# Changing side chains on a nanobody against an Alistipes DUF1573 protein

The target, a DUF1573 domain-containing protein from unclassified Alistipes: MHGSTDTLRFGRLGSGEIAVLRFQLENTSAKPLVILSTQRSCGCISLDHDAQPLAPGQARTLEMTFDSRGEYGWQLKRMDLILSGAQKPLRIFVEADIE

The starting nanobody: EVQLVESGGGVVQPGGSLRLSCVASRISDDLFAMAWYRQTPGNQRDWLATIIDDGEKRYADSVKGRFTVSRDNAKNTVYLQMNSLRPEDTALYYCRDNLNDYWGQGTLVTVSS

In silico complex, binder last:
């Protein structure tokens, strides 16, 4: 476990594959939650998001994309979500084994 | 920005051993995924091994059982212990910070028959 429960494991990918994993973002707070921005450790990962607020208690499915072109071997990457009202980013690790 | 410096390359007989080192030149709390690659002329870099911050390790099938990756967090150093070396292991060896996509300059290993 890499410091959170939000590790997305893409498993084994062939080099050149573009893979998508879906995960849920849940707003457990009493205020609307907005993804303000994302910060990624690698251009090989991306996450589409909109600016629509997520109401308290609701969840939204997000898609993490891993582009394995030019990558080889066992990879660990990081995507930070900058969230409204949060002092710290939500850190998502992304794991893939690229052959 | 992290600068990575490899050392420990050299000339060794088949069946011999070498230990490569990769030193990060500045302290970073993001040295979570460090990897070793190698490259022969005219070929792509081949992945060899990765070690992550919790100590989990993975190896390419071609080196499993012969190479061991390890780290010394106090020294910001990652090692590659290479045993039972073969002439086909001759290559330029690189370490990489796979999380942040930084590469070292490489250290040459020659296994001469």
């Amino acid at each position: 476990m890499h410091g959170s429960t939000d590790t997305l494991r893409f498993g084994r990918l062939g080099s050149g594959e573009i893979a998508v994993l879906r995960f849920q973002l849940e707003n457990t707070s009493a205020k609307p939650l907005v993804i303000l921005s994302t910060q990624r450790s690698c251009g090989c990962i991306s996450l589409d998001h909109d600016a629509q607020p997520l109401a308290p208690g609701q969840a939204r499915t997000l898609e993490m994309t891993f582009d394995s072109r030019g990558e080889y071997g066992w990879q660990l990457k990081r995507m930070d979500l900058i969230l409204s009202g949060a002092q710290k980013p939500l850190r998502i690790f992304v794991e893939a084994d690229i052959e | 920005e992290v600068q990575l410096v490899e050392s420990g390359g050299g000339v060794v007989q088949p069946g011999g051993s070498l230990r490569l080192s990769c030193v990060a030149s500045r302290i970073s709390d993001d040295l979570f995924a460090m990897a070793w690659y190698r490259q022969t002329p005219g070929n792509q870099r081949d992945w060899l091994a990765t070690i992550i911050d919790d100590g989990e390790k993975r190896y390419a099938d071609s080196v499993k059982g012969r190479f061991t990756v390890s780290r010394d967090n106090a020294k910001n150093t990652v090692y590659l212990q290479m045993n039972s070396l073969r002439p086909e292991d001759t290559a330029l060896y690189y370490c990489r910070d796979n999380l942040n996509d930084y590469w070292g300059q490489g250290t040459l290993v020659t296994v001469s028959s």

Numbering runs sequentially along each chain, without an antibody scheme. All structures and binding outcomes here were computed, and none was measured.

The site centred on the target strand from W74 to R78 and the loop before it. Binder W47, T50, I52, E56 and R58 gathered around target W74, while N98 and L99 in CDR3 made backbone hydrogen bonds. Salt bridges joined binder D30 to target R78, binder R58 to target E95 and D97, and binder R96 to target E71.

## Step 1: D54Q, R58L and N98Y

Together, D54Q, R58L and N98Y ranked lower than the start. Binder D54 had only grazed the target, but R58 had made salt bridges and N98 had hydrogen-bonded to target W74 and K77. The variant had no reliable pose, so leucine's missing charge and tyrosine's bulk were only possible causes.

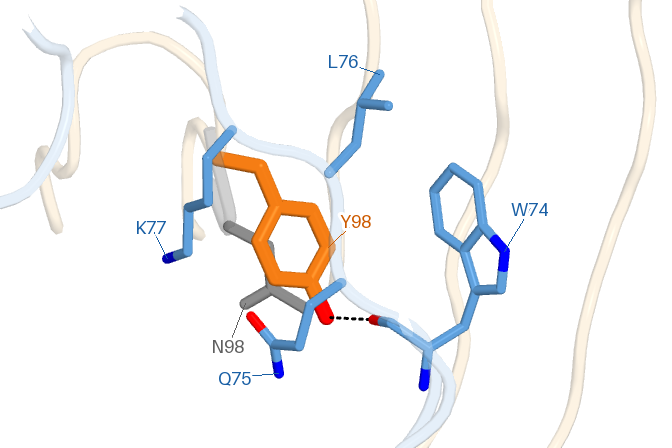
Binder N98Y beside target W74 to K77, with the old side chain gray, the new one orange and target residues blue. Here and below, any dashes link polar atoms that lie close in one sampled model; only those that persist from model to model count as bonds in the text.

## Step 2: D54Q, R58M and L99V

Computed binding went down with D54Q, R58M and L99V. Binder L99 had rested against target S41, K77 and R78, which a shorter valine might struggle to reach, and position 58 again lost its charge. An uncertain pose left both explanations open, and the start remained the running best.

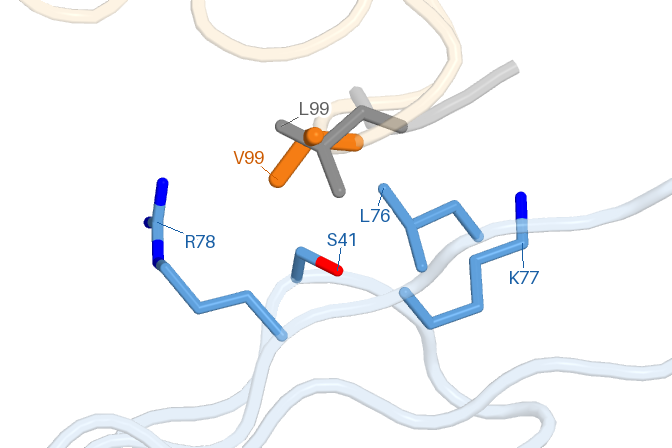
Binder L99V near target S41, L76, K77 and R78.

## Step 3: D53F

D53F was predicted to be beneficial and gave the new running best. In the binder's CDR2, aspartate had made no lasting contact, whereas phenylalanine lay against target H2, L76 and F93. Binder N98 also gained a hydrogen bond to target Q75. Covering the nonpolar L76 and F93 with a ring probably outweighed the loss of binder D30's salt bridge.

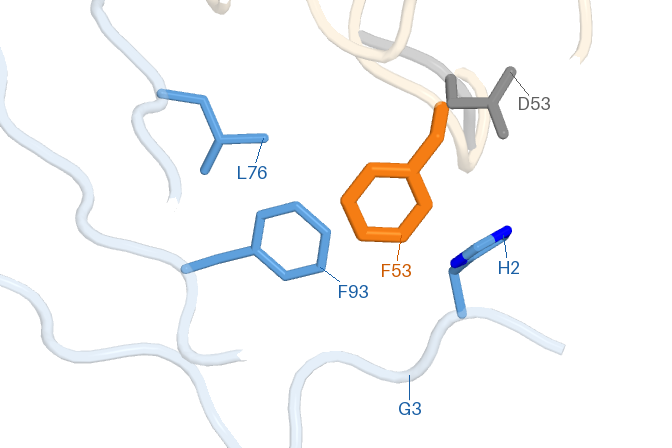
Binder D53F with target H2, L76 and F93.

## Step 4: F32N, D54G and N98I

With F32N, D54G and N98I, predicted binding was greatly reduced. Binder F32 had touched target F93, N98 had hydrogen-bonded to target Q75, and D54 had lacked a stable partner. No dependable pose emerged, but making a nonpolar contact polar and a polar one nonpolar plausibly spoiled both.

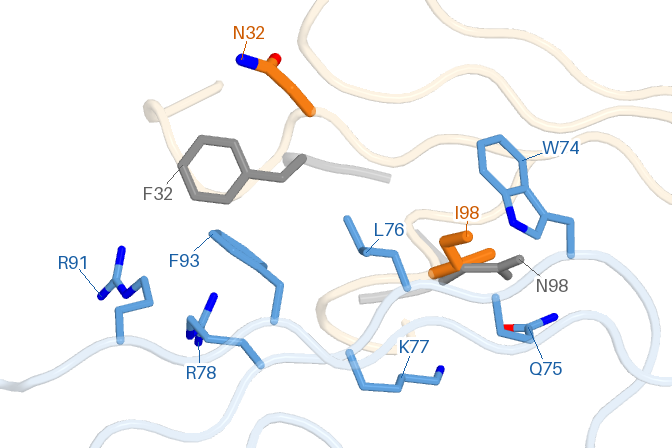
Binder N98I and F32N near target Q75, K77 and F93.

## Step 5: T50I, R58I and R96S

The variant carrying T50I, R58I and R96S ranked far lower. Binder T50 had hydrogen-bonded to the backbone of target W74, and the arginines had paired with target E71, E95 and D97. Removing that hydroxyl and both charges was a likely cause, although the variant could not be placed with confidence.

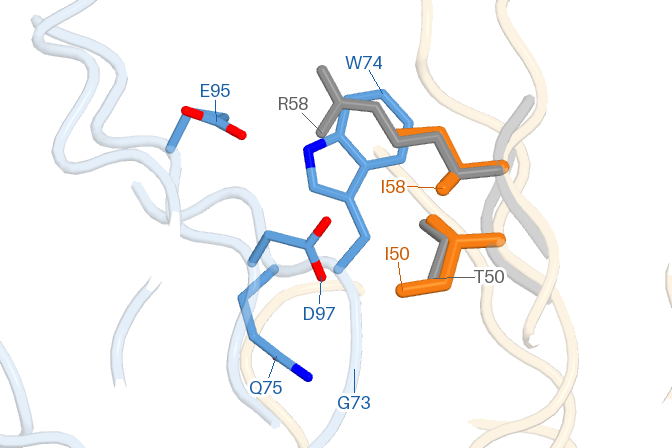
Binder R58I and T50I, laid onto the earlier design's pose, beside target W74, E95 and D97.

## Step 6: R58K

R58K alone was predicted to be roughly neutral and was not kept. Like arginine, the binder's lysine leaned on target W74 and paired with E95 and D97, suggesting that either long, positive side chain could serve.

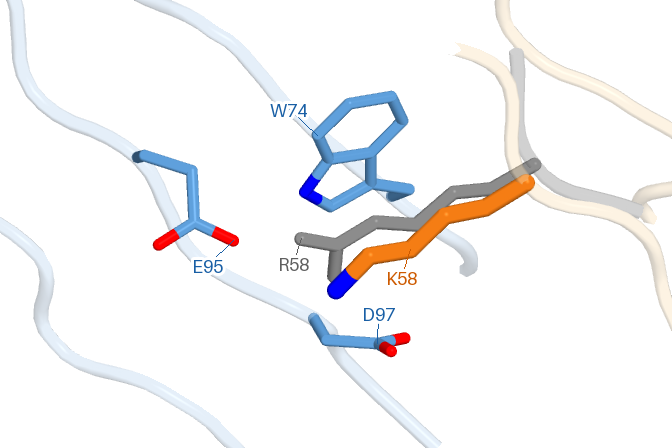
Binder R58K with target W74, E95 and D97.

## Step 7: F32N, E56L and L99W

Computed binding fell sharply after F32N, E56L and L99W. Binder F32 had met target F93, E56 had met target W74, and L99 had fitted against target K77 and R78. Asparagine may have been too polar or tryptophan too large, but there was no trustworthy pose to check.

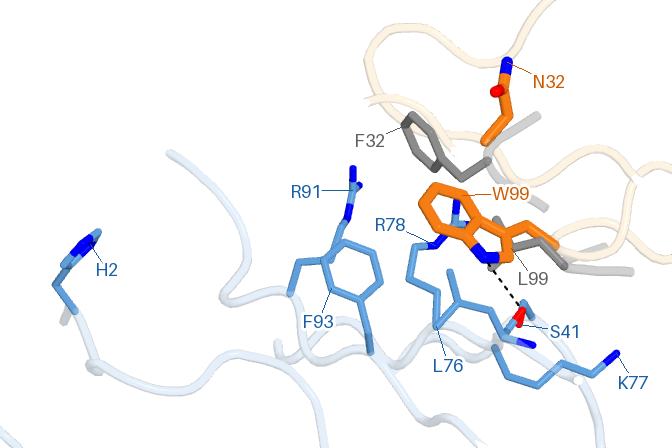
Binder L99W and F32N near target S41, K77, R78 and F93.

## Step 8: E56R

The E56R variant was predicted to bind worse. Binder residue 56 still touched target W74, but now brought a positive charge near target R9. Repulsion may have contributed, as may the loss of binder N98's hydrogen bond to target Q75.

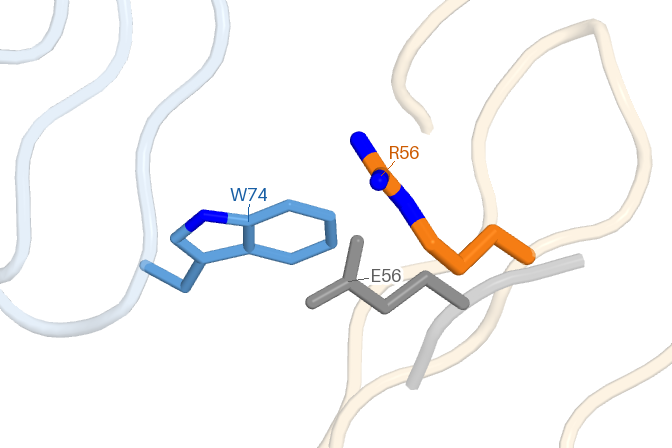
Binder E56R beside target W74.

## Step 9: E56S, R58K and D101S

Predicted binding improved with E56S, R58K and D101S, and all three were carried forward. Binder S56 and K58 stayed against target W74, and K58 preserved the salt bridges. In CDR3, D101 had made no lasting contact, while S101 brushed target C42, E71 and K77.

Since R58K alone had been neutral, the gain probably involved the other changes. Both removed negative charge from a binder facing several acidic target residues, though neither was tested alone.

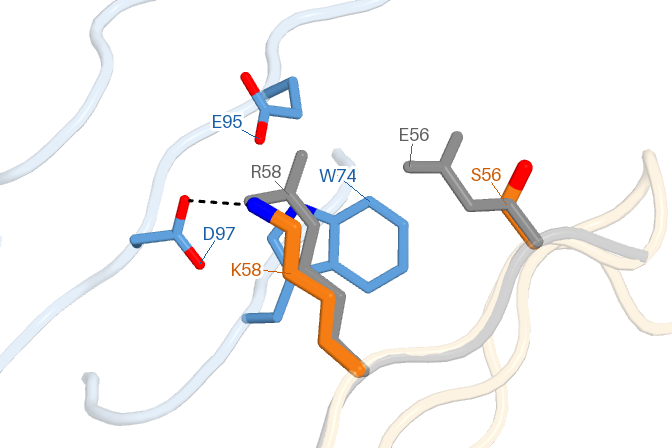
Binder R58K and E56S with target W74, E95 and D97.

## Step 10: R96I, L99I and S101N

R96I, L99I and S101N ranked far below the running best. Binder I99 reached target L76 and F93, N101 hydrogen-bonded to target K77, and further polar contacts formed elsewhere. However, binder I96 lost the salt bridge to target E71 and found no other partner, which may have outweighed those gains.

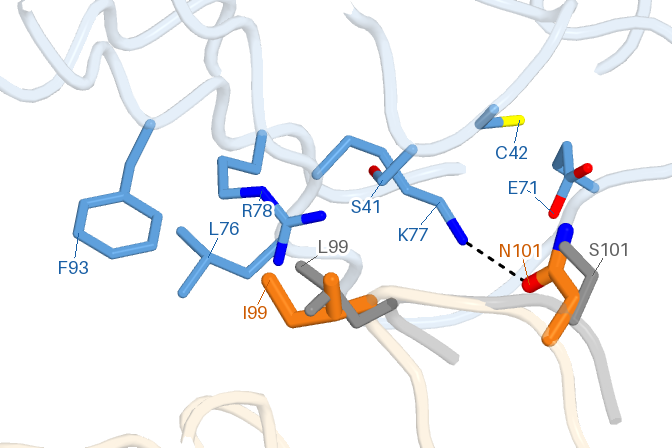
Binder L99I and S101N near target E71, L76, K77 and F93.

## Step 11: F32L, N100R and S101R

Computed binding went up with F32L, N100R and S101R, making this the running best. Binder L32 kept the contact with target F93. Where serine had only skimmed the surface, binder R101 settled against target C42 and formed a salt bridge with E71.

That pairing was the most plausible benefit, but it was not isolated. Binder R100, replacing an asparagine that had grazed target S41, sat near the like charge of target R78 and may simply have been tolerated.

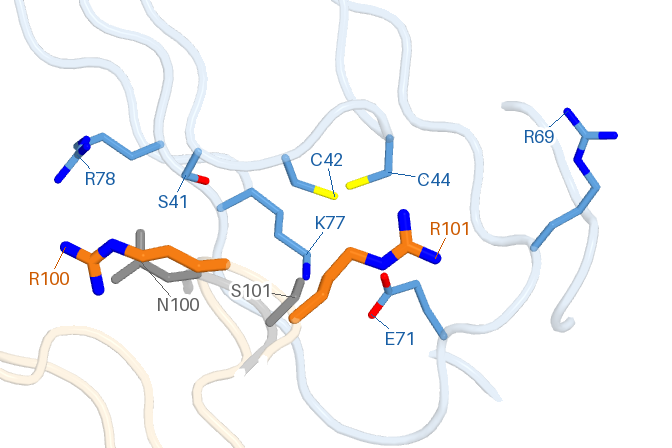
Binder S101R and N100R with target S41, C42, E71 and R78.

## Step 12: R96N

R96N was predicted to be strongly deleterious. The short, neutral asparagine lost the salt bridge to target E71. Binder L99 also lost contact with target R78, and binder R101 with target C42, suggesting that R96 helped seat the rest of CDR3.

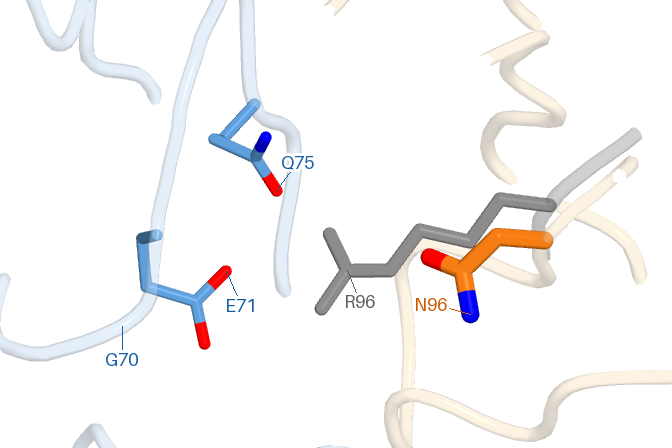
Binder R96N near target G70, E71 and Q75.

## Step 13: R96Y

R96Y reduced predicted binding. The binder's tyrosine reached target E71 with a hydrogen bond in place of the salt bridge, and N98 gained one to the backbone of target L76. The loss was milder than with asparagine, so a neutral donor with enough reach seemed to do part of arginine's job.

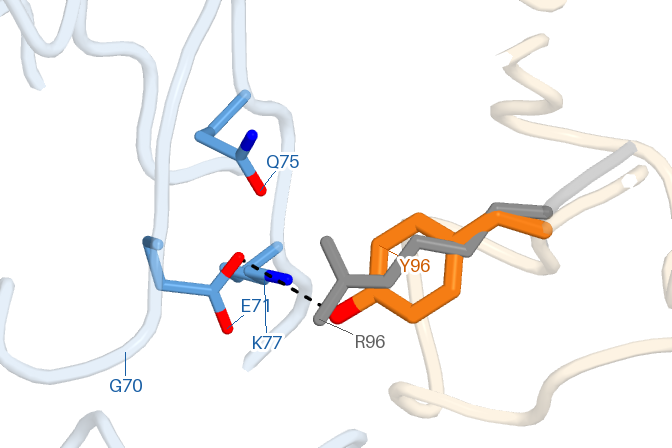
Binder R96Y near target E71, Q75 and K77.

## Step 14: I52W, K58Y and R101N

A design with I52W, K58Y and R101N was predicted to bind much worse. Binder W52 retained target W74 and L76, but Y58 lost the salt bridges to target E95 and D97, and N101 offered only hydrogen bonds to target E71 and K77. Binder F53 also came away from target L76 and F93, and S56 from target W74. Lost charge pairing and crowding in CDR2 could both have mattered.

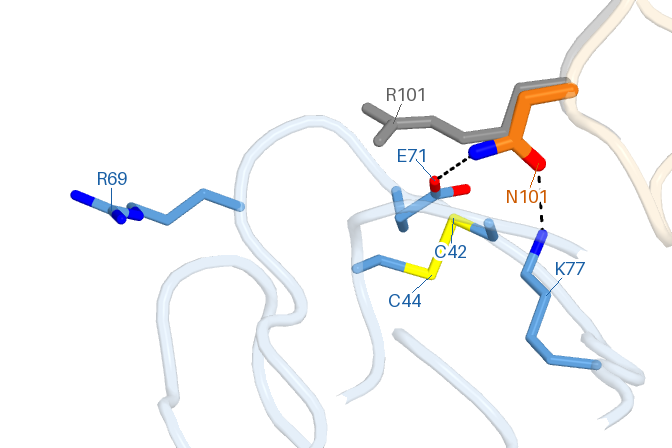
Binder R101N with target C42, E71 and K77.

## Step 15: S56V

S56V ranked lower. Both serine and valine touched target W74, and binder R101 even gained a hydrogen bond to the backbone of target R69. The contacts did not explain the decline.

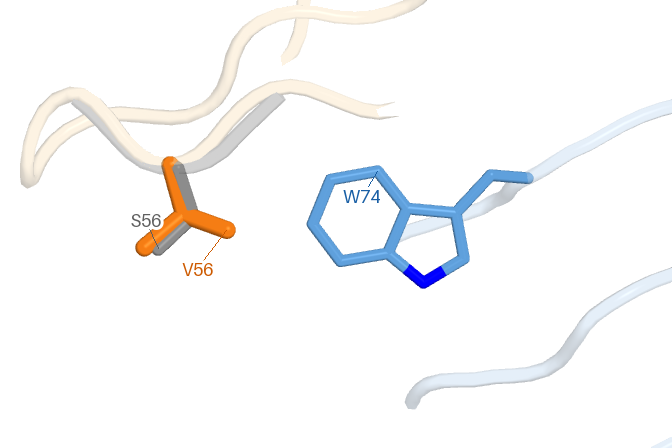
Binder S56V beside target W74.

## Step 16: L32V, F53V and S56T

Combining L32V, F53V and S56T sent computed binding far down. Binder T56 still met target W74, but V32 only grazed target F93, V53 lost target L76 and F93, and A33 lost target L76. The valines were probably too short to cover this patch, though threonine may have shared the blame.

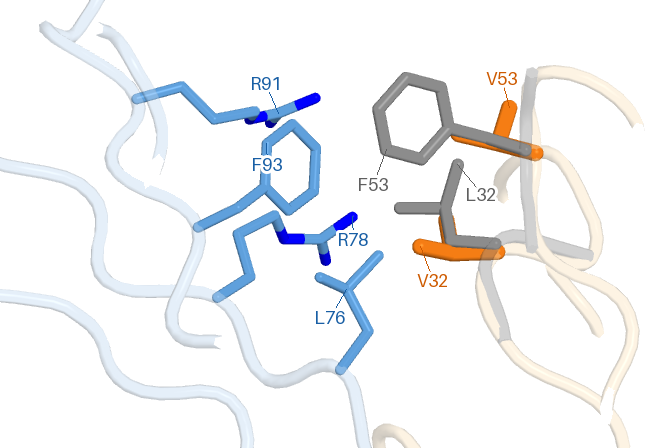
Binder L32V and F53V near target L76 and F93.

## Step 17: L32Y

L32Y left predicted binding essentially unchanged and was not adopted. The binder's tyrosine kept the contact with target F93 and added a hydrogen bond to target R91, perhaps offset by binder A33 parting from target L76.

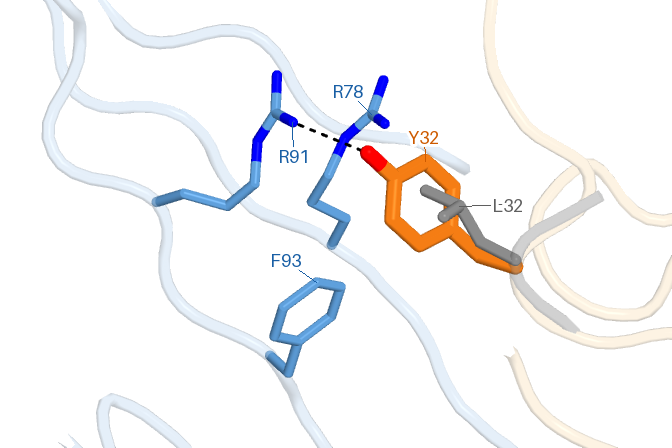
Binder L32Y with target R78, R91 and F93.

## The design with F32L, D53F, E56S, R58K, N100R and D101R

The overall best came from step 11. It ranked far higher than the start, and its interface was predicted with confidence.

Its sequence: EVQLVESGGGVVQPGGSLRLSCVASRISDDLLAMAWYRQTPGNQRDWLATIIFDGSKKYADSVKGRFTVSRDNAKNTVYLQMNSLRPEDTALYYCRDNLRRYWGQGTLVTVSS

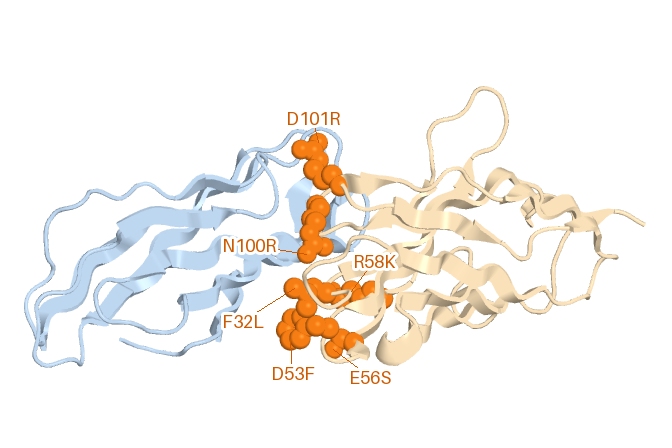
The whole final complex, with the target pale blue, the binder pale orange and side chains that differ from the start as orange spheres.

## What this target wants from a binder

The predictions favored positive side chains facing the target's acids: arginine at binder 96, and probably 101, for target E71, and lysine or arginine at binder 58 for target E95 and D97. They also favored covering target L76 and F93 with phenylalanine at binder 53 and leucine or an aromatic residue at 32.

Around target W74, the best design kept binder W47, T50 and I52, with a small serine at 56. Binder N98 and L99 lay along target Q75, K77 and R78, although their replacements were only tested alongside other changes.

The predictions argued against neutral residues at binder 96 and against arginine or valine at 56. Less directly, they disfavored removing the charge at 58, asparagine at 32, and shrinking 32 and 53 to valine. Extra contacts elsewhere did not rescue designs that gave up the salt bridge between binder R96 and target E71.